# Designing a minibinder for an MmyB-like ligand binding domain

The target is the MmyB-like transcription regulator ligand binding domain-containing protein of *Acidisarcina polymorpha*.

Target sequence: MLWNERFDCLAFNQLADVIYDWSESPSPFGRNLAWRNFMDPARIGFYDERVLRSGVGLLRVRYAKHIGEPGFELLIATLLESSTTFRRFWNEQQTASLDPLSFDIAHPRFGTLRLRSIRALYPALPESTLAFVSPDDKATEDVFRNIDSLCGRRRD

Starting binder sequence: DDIFVNKEVFKDNEEAKEAAKELLEYIRKKFGGSKPFIFEVQVPAGKSAEDFVLEFREELKKEKS

The predicted pose of the binder on its target:
Amino acid sequence: MLWNERFDCLAFNQLADVIYDWSESPSPFGRNLAWRNFMDPARIGFYDERVLRSGVGLLRVRYAKHIGEPGFELLIATLLESSTTFRRFWNEQQTASLDPLSFDIAHPRFGTLRLRSIRALYPALPESTLAFVSPDDKATEDVFRNIDSLCGRRRD
Amino acid sequence: DDIFVNKEVFKDNEEAKEAAKELLEYIRKKFGGSKPFIFEVQVPAGKSAEDFVLEFREELKKEKS
Repeated sequence: MLWNERFDCLAFNQLADVIYDWSESPSPFGRNLAWRNFMDPARIGFYDERVLRSGVGLLRVRYAKHIGEPGFELLIATLLESSTTFRRFWNEQQTASLDPLSFDIAHPRFGTLRLRSIRALYPALPESTLAFVSPDDKATEDVFRNIDSLCGRRRD
Repeated sequence: DDIFVNKEVFKDNEEAKEAAKELLEYIRKKFGGSKPFIFEVQVPAGKSAEDFVLEFREELKKEKS
């Protein structure tokens, strides 16, 4: 997936779509992870609270670099007005977790997915972050392999 | 097409949309293997999404020259 600083999903492949359901993401902010995590009823329980708190902390740090940008301002104002949980985590001012992150997804279709995220630096783009979200157990790996097999069909 | 692009962000910038697909395809080919994973690329602070993907496309051309 390709992300901007406010957590818009800018591009994704079919594996990411099956796991995160970006093709069917109704939102006044398009395909925005922060909005989905706090406003989308289908996301209730999807991430644990530690992951949500870490994400809010990171969003707060990023927002400080984007003051006055209308889209970023509107997203933050909407979340603060509309989500008690977002407002609570925003006011807690917890430090963001940057590297590495082990986390679970309570997926409505696949059940518990155990994942880890590992950051890498790519020398051609030194200011950029590349992360790999990988299965952290066999059951999750089997789910990913099955999806990837279906998505990995060769095109004629 | 295995890659979807956010039309709300890129709008009518077809060159930037194509560059975004190229970036994700390159990362998959470069780092892809026998194990399935989701890779994530972050647009850095101070760059638009369009500028970032077009600059990466230009870096790829330099590798081929």

All structures and binding outcomes here are computed predictions, and none has been measured experimentally.

## The central strand and its surroundings

Consider first phenylalanine 37 to tyrosine with phenylalanine 52 to leucine in the binder. Predicted affinity is about the same. Tyr37, in the loop before the binder's strand, keeps the old ring's contacts with target Phe132 and Ser134. Leu52, in the second helix, trades target Leu2 and Ser128 for Pro126. Both sites appear to tolerate conservative changes, and the starting design remains the parent sequence.

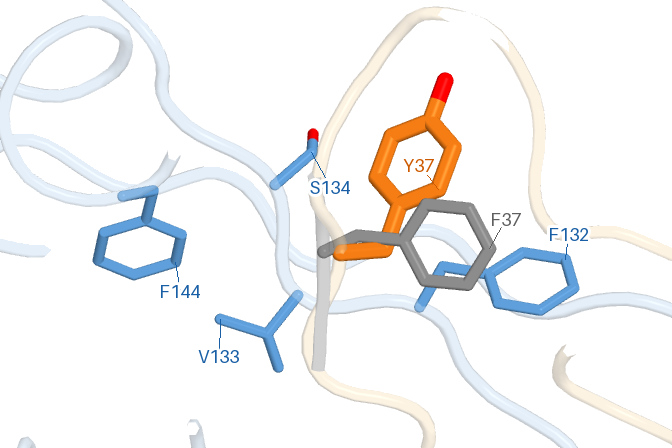
Phenylalanine 37 to tyrosine near target Phe132 and Ser134, with the old side chain gray, the new one orange and target residues blue. In every panel, a dashed line is a polar contact in that particular model; the text goes by what most predictions agree on, which may be fewer bonds.

For asparagine 6 to leucine with glutamate 40 to phenylalanine, predicted binding is down. Leu6, in the N-terminal loop, reaches target Phe12 and Arg31 but loses a hydrogen bond to the Cys9 backbone. On the strand, Phe40 adds contact with target Tyr20 but cannot hydrogen-bond to Trp3 as glutamate does. The added nonpolar contact may not repay the lost bonds, and neither substitution is kept.

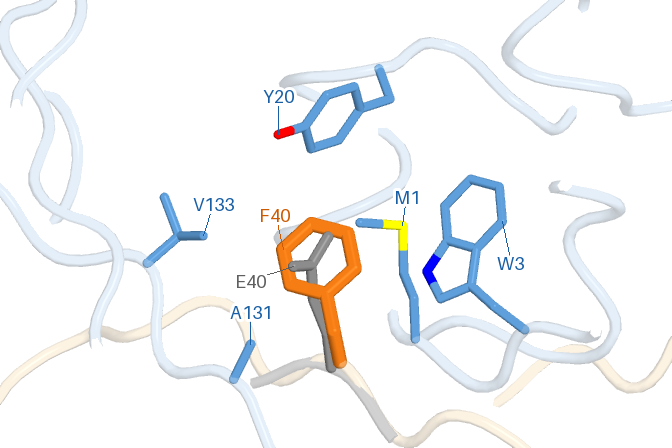
Glutamate 40 to phenylalanine among target Met1, Trp3, Tyr20 and Val133.

Modelling suggests that glutamate 8 to arginine with phenylalanine 10 to tyrosine hinders recognition of the target. Within the N-terminal loop, Arg8 gains a hydrogen bond to the backbone of target Pro28, and Tyr10 stays against target Leu10. However, the new positive charge replaces a negative one near target Arg31, and binder Gln42 loses contacts with target Trp3. Either could contribute, and the pair is dropped.

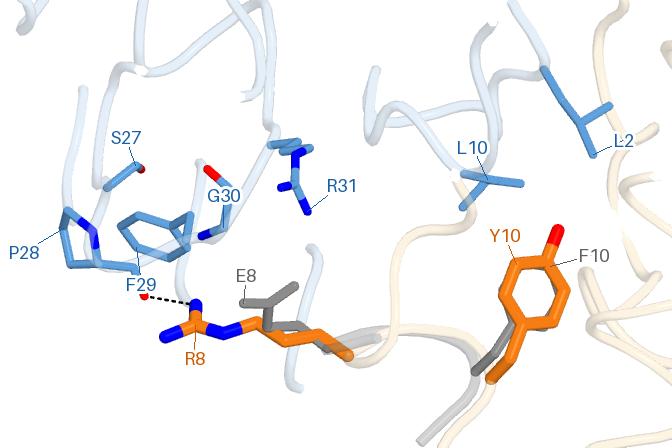
Glutamate 8 to arginine and phenylalanine 10 to tyrosine near target Leu10, Pro28 and Arg31.

Swapped into the parent sequence, aspartate 2 to isoleucine and isoleucine 38 to tryptophan barely alter predicted binding. Ile2 keeps a backbone hydrogen bond with target Gln14. On the strand, Trp38 stays against target Ile19, Tyr20 and Phe144, exchanging Leu15 and Ala16 for Met1 and Val133. This hydrophobic patch seems to accept a larger group, although binder Glu40 loses its bond to target Trp3. The parent sequence stands.

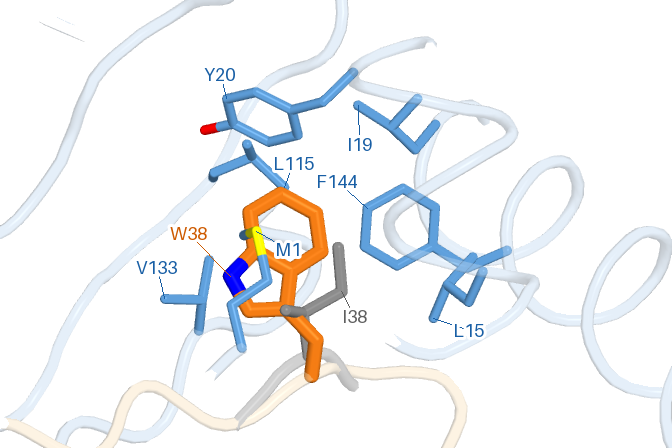
Isoleucine 38 to tryptophan beside target Met1, Ile19, Tyr20 and Phe144.

Now take tyrosine 26 to tryptophan with glutamate 63 to glycine. Predicted affinity is essentially unchanged. Trp26, in the first helix, still lies against target Tyr122 but no longer hydrogen-bonds to it, which suggests that the bond is dispensable. Position 63, in the second helix, has no lasting target contact before or after. Neither is adopted.

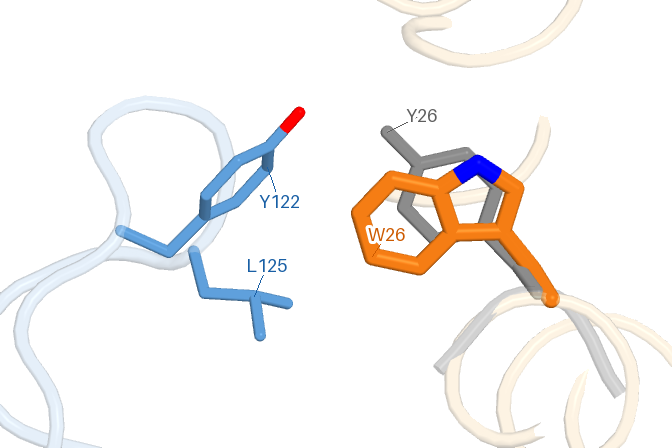
Tyrosine 26 to tryptophan near target Tyr122 and Leu125.

With valine 41 to leucine and valine 43 to phenylalanine, predicted binding is sharply down. The binder can no longer be placed reliably on the target, so new contacts cannot be read. In the parent sequence, both valines touch target Leu2, while their backbones hydrogen-bond to target Trp3 and, for Val41, Met1. Larger side chains plausibly crowd this strand pairing, and the valines stay.

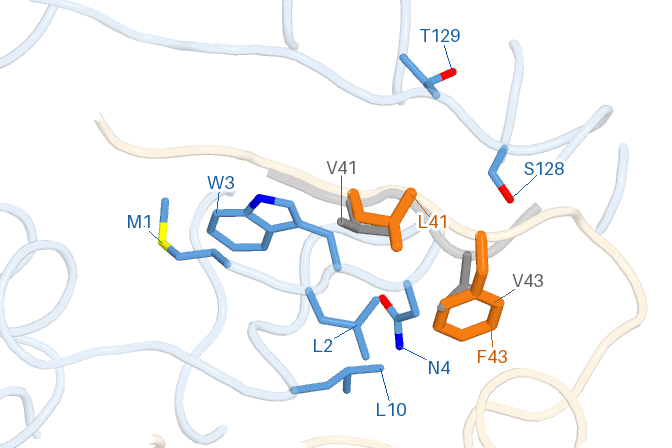
Valine 41 to leucine and valine 43 to phenylalanine beside target Met1, Leu2 and Trp3.

## The N-terminal loop and nearby contacts

The model suggests that phenylalanine 4 to glutamate with asparagine 6 to aspartate enhances recognition of the target. Both loop residues keep their backbone hydrogen bonds, to target Phe12 and Leu10 respectively, and both form salt bridges with target Arg31. Charge pairing appears to outweigh the old ring's contacts with target Asn13 and Gln14 and the asparagine's bond to target Cys9. This variant becomes the parent sequence.

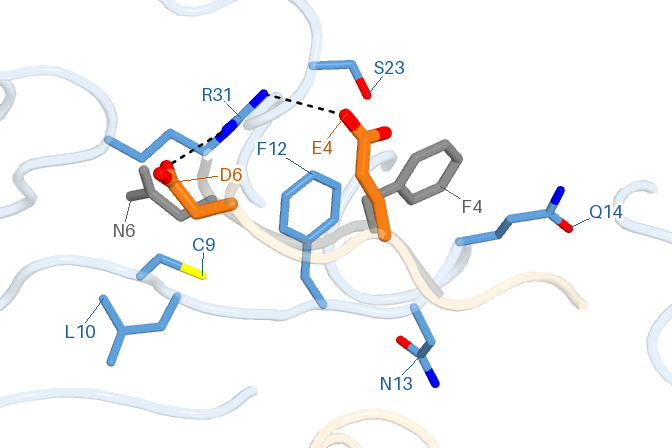
Phenylalanine 4 to glutamate and asparagine 6 to aspartate near target Leu10, Phe12 and Arg31.

Introduced into this parent sequence, valine 5 to leucine and phenylalanine 39 to tryptophan are predicted to impair binding. Leu5 makes firmer contact with target Ala11, and Trp39 retains the backbone bond to target Met1 and the contact with Phe132. Nearby, though, binder Glu40 and Val43 lose side-chain interactions with target Trp3. The extra bulk may disturb the strand, and both are discarded.

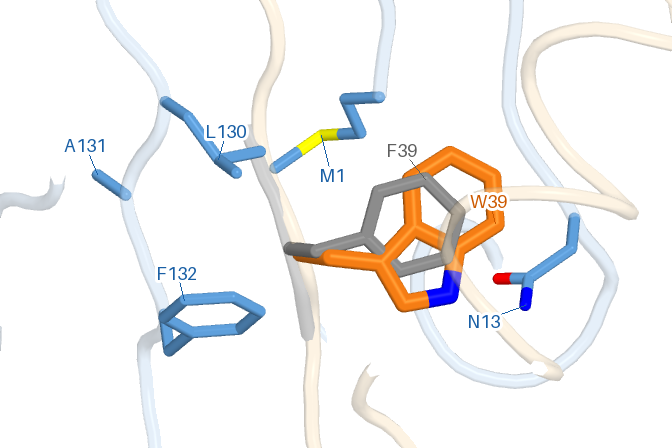
Phenylalanine 39 to tryptophan near target Met1, Leu130 and Phe132.

Consider leucine 24 to methionine with alanine 49 to glycine. Predicted affinity is much as before. Met24 extends from the first helix to target Met1 and Phe12 as well as Ala11, while position 49 still only grazes target Leu10. The loss of binder Glu4's salt bridge to target Arg31 may offset the added contact. The parent sequence is retained.

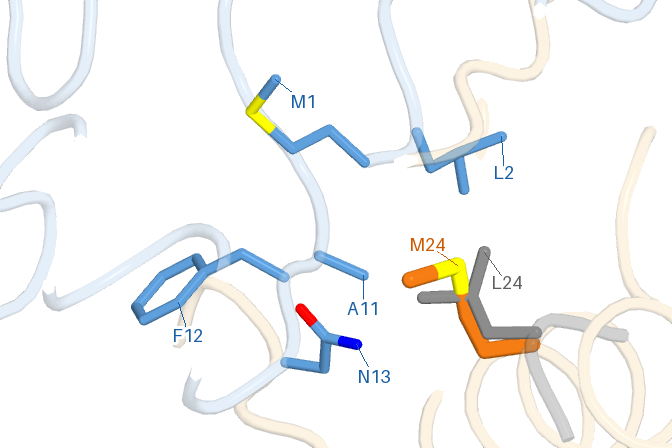
Leucine 24 to methionine beside target Met1, Ala11 and Phe12.

## The first helix and the loop that follows

For arginine 28 to glutamate with proline 36 to serine, predicted binding is up. Arg28 pairs with target Asp148 in the starting design, but in the current parent sequence it sits against target Arg153, a like charge. Glu28 removes that likely repulsion and hydrogen-bonds to target Asn13. In the loop, Ser36 gives up target Arg145, keeps Phe144 and gains a hydrogen bond to Asp148. Either could explain the gain, and both enter the parent sequence.

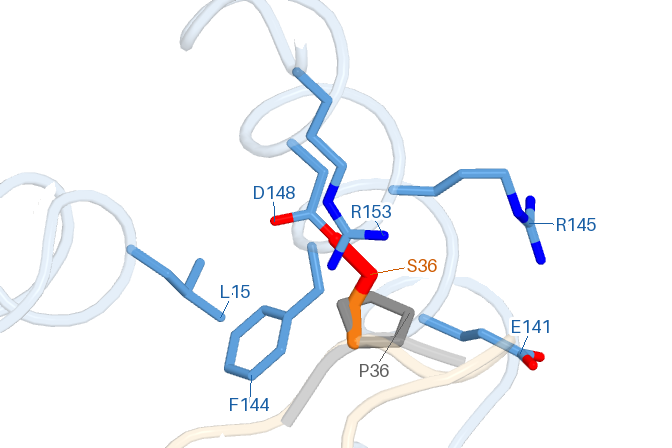
Proline 36 to serine near target Phe144, Arg145 and Asp148.

Modelling suggests that phenylalanine 31 to proline with phenylalanine 37 to serine has little effect on recognition. Pro31 loses the ring's contacts with target Leu130 and Phe132 and only brushes Tyr122. Ser37 leaves target Phe132 but hydrogen-bonds to Ser134. Binder Leu23 and Ile27 now reach target Leu125, which may compensate for removing the aromatic rings. The pair is not kept.

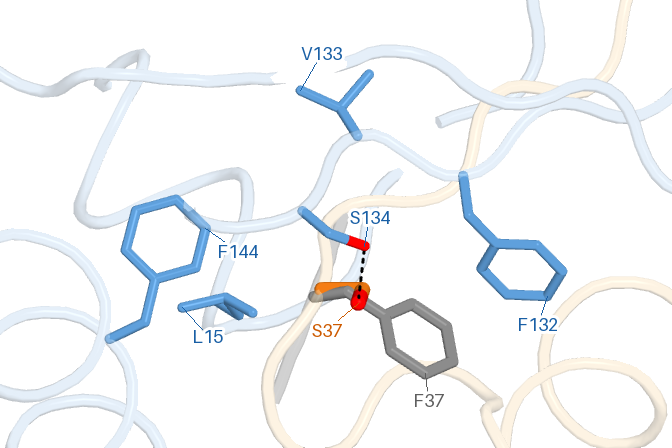
Phenylalanine 37 to serine near target Phe132 and Ser134.

Placed in the parent sequence, lysine 35 to glutamate and phenylalanine 37 to valine boost predicted binding. Lys35 has no stable target contact, whereas Glu35 comes just within reach of target Arg154, where a negative charge should be more welcome. Val37 keeps target Ser134 but leaves Phe132. Farther away, binder Asp2 gains contact with target Asn13 and a hydrogen bond to the Gln14 backbone. The credit cannot be divided, and this variant is the new parent sequence.

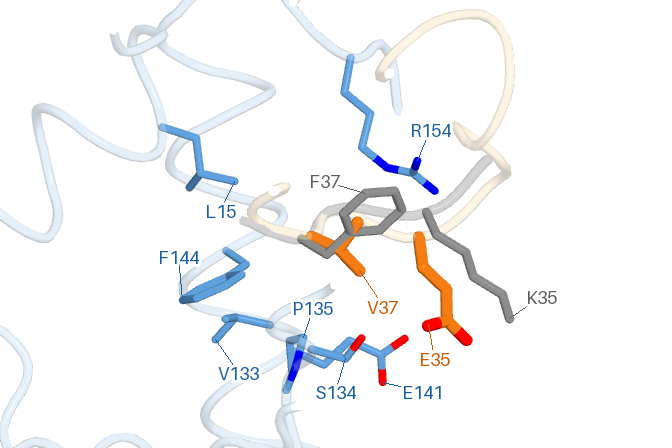
Phenylalanine 37 to valine and lysine 35 to glutamate near target Ser134, Phe144 and Arg154.

## The flanking loops and helices

Take glutamate 28 to serine with valine 43 to isoleucine. Predicted affinity is lowered. In the parent sequence, Glu28 bonds to target Asn13 and now also forms a salt bridge with Arg153. Ser28 does neither, and binder Asp2 loses its own bridge to that arginine. Ile43 keeps the valine's contacts and adds target Asn4, so the lost charge pairing is the likelier cause. Neither is adopted.

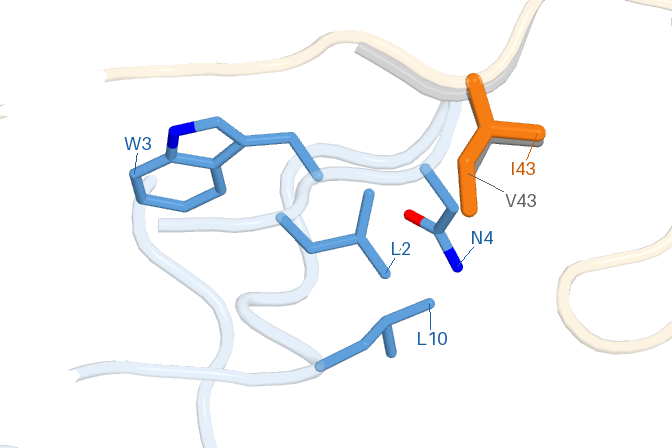
Valine 43 to isoleucine beside target Leu2, Trp3 and Asn4.

With glutamate 35 to phenylalanine and phenylalanine 56 to tryptophan, predicted binding is down. Phe35 finds no lasting partner and removes the negative charge near target Arg154. Trp56, in the second helix, keeps target Leu125 but loses Ala124. Binder Asp2 again parts from target Arg153. Neither larger ring seems to offer anything in return, and the parent sequence stands.

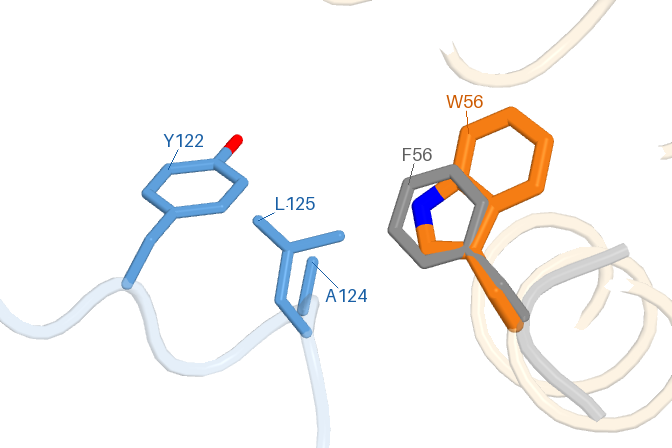
Phenylalanine 56 to tryptophan near target Ala124 and Leu125.

The model suggests that proline 44 to arginine with phenylalanine 52 to valine hinders recognition. Pro44, just past the strand, only skims target Pro126, whereas Arg44 touches Ser128 and makes a backbone hydrogen bond with Glu127. Val52, however, loses the ring's close contacts with target Leu2, Leu125 and Pro126, and binder Val43 loses side-chain contact with target Leu2 and Trp3. Valine may be too small where leucine earlier sufficed. Both are set aside.

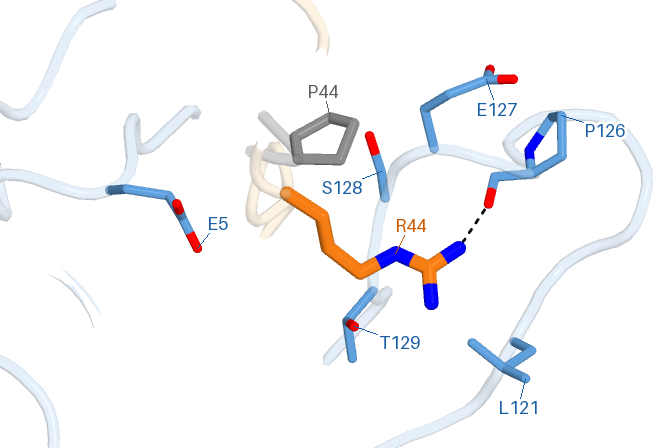
Proline 44 to arginine near target Pro126, Glu127 and Ser128.

Swapped into the parent sequence, aspartate 6 to glutamate and proline 44 to alanine severely impair predicted binding. Glu6 retains the interactions with target Leu10 and Arg31, and Ala44 gains contact with target Glu127. Binder Asp2 and Ser36 lose hydrogen bonds to target Gln14 and Asp148 respectively, but the contacts do not account for so large a drop. The pair is dropped.

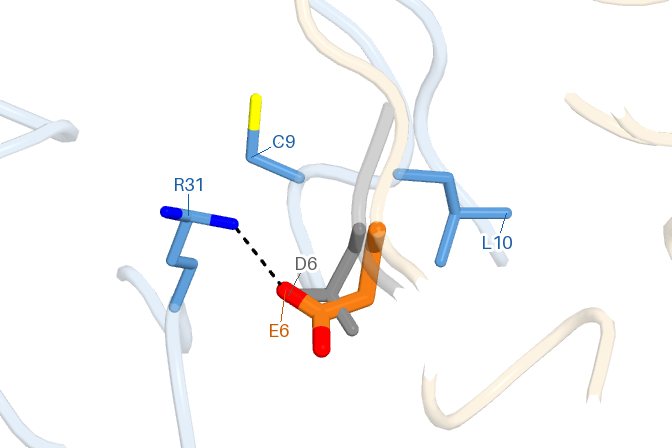
Aspartate 6 to glutamate near target Leu10 and Arg31.

Consider leucine 24 to proline with glutamate 35 to glycine. Predicted affinity is greatly lowered. Pro24 loses the leucine's contacts with target Met1 and Ala11 and, lacking a backbone amide hydrogen, may distort the first helix. Gly35 removes the charge near target Arg154, and binder Asp2 loses its bridge to target Arg153. Neither substitution is kept.

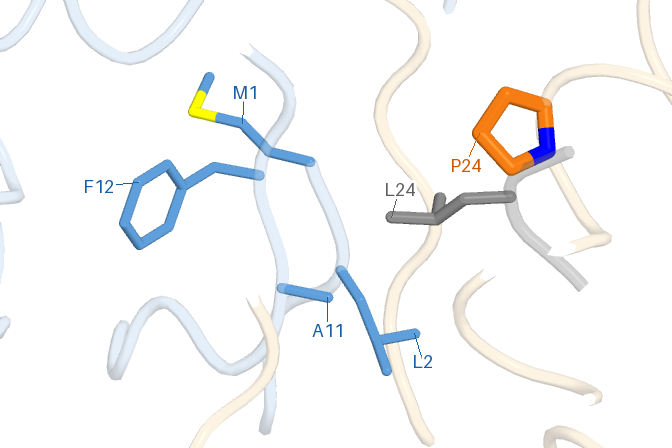
Leucine 24 to proline beside target Met1 and Ala11.

## The interface as a whole

The best design comes from the twelfth trial and carries Glu4, Asp6, Glu28, Glu35, Ser36 and Val37. It is predicted to bind far better than the starting design, with a confidently modelled interface.

Final binder sequence: DDIEVDKEVFKDNEEAKEAAKELLEYIEKKFGGSESVIFEVQVPAGKSAEDFVLEFREELKKEKS

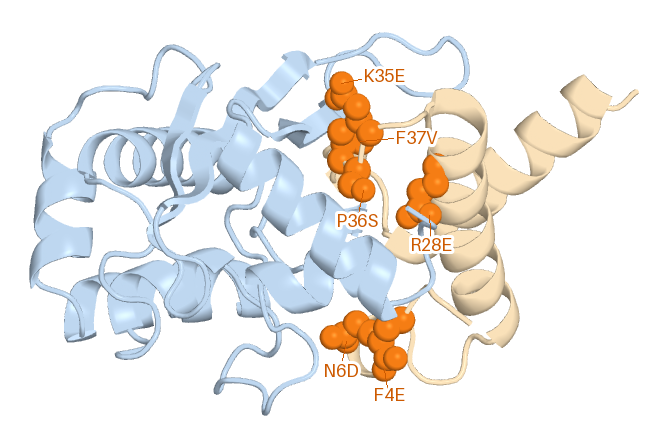
The final complex, with the target pale blue, the binder pale orange and side chains that differ from the start as orange spheres.

The predictions favor a binder whose residues 38 to 43 make backbone hydrogen bonds with the target strands at Met1 to Trp3 and around Ala131 and Val133. Position 38 suits a hydrophobic group against target Ile19 and Phe144, position 39 phenylalanine against target Phe132, and positions 41 and 43 compact valines against target Leu2. Binder Glu40 and Gln42 supply hydrogen bonds to target Trp3.

Around this core, the predictions favor negative charge facing the target's arginines: binder Asp6 and Glu4 near Arg31, Asp2 and Glu28 at Arg153, and perhaps Glu35 near Arg154. Serine at binder position 36 can bond to target Asp148, and position 37 does not need a ring. The helices are well served by leucine or methionine at 24, a sizeable hydrophobic residue at 52 and phenylalanine at 56.

The predictions argue against extra bulk at binder positions 39 to 43, positive charge near the target's arginines, proline at 24, and replacing Asp6 or Pro44. Because every trial pairs substitutions, these preferences for single positions remain inferences.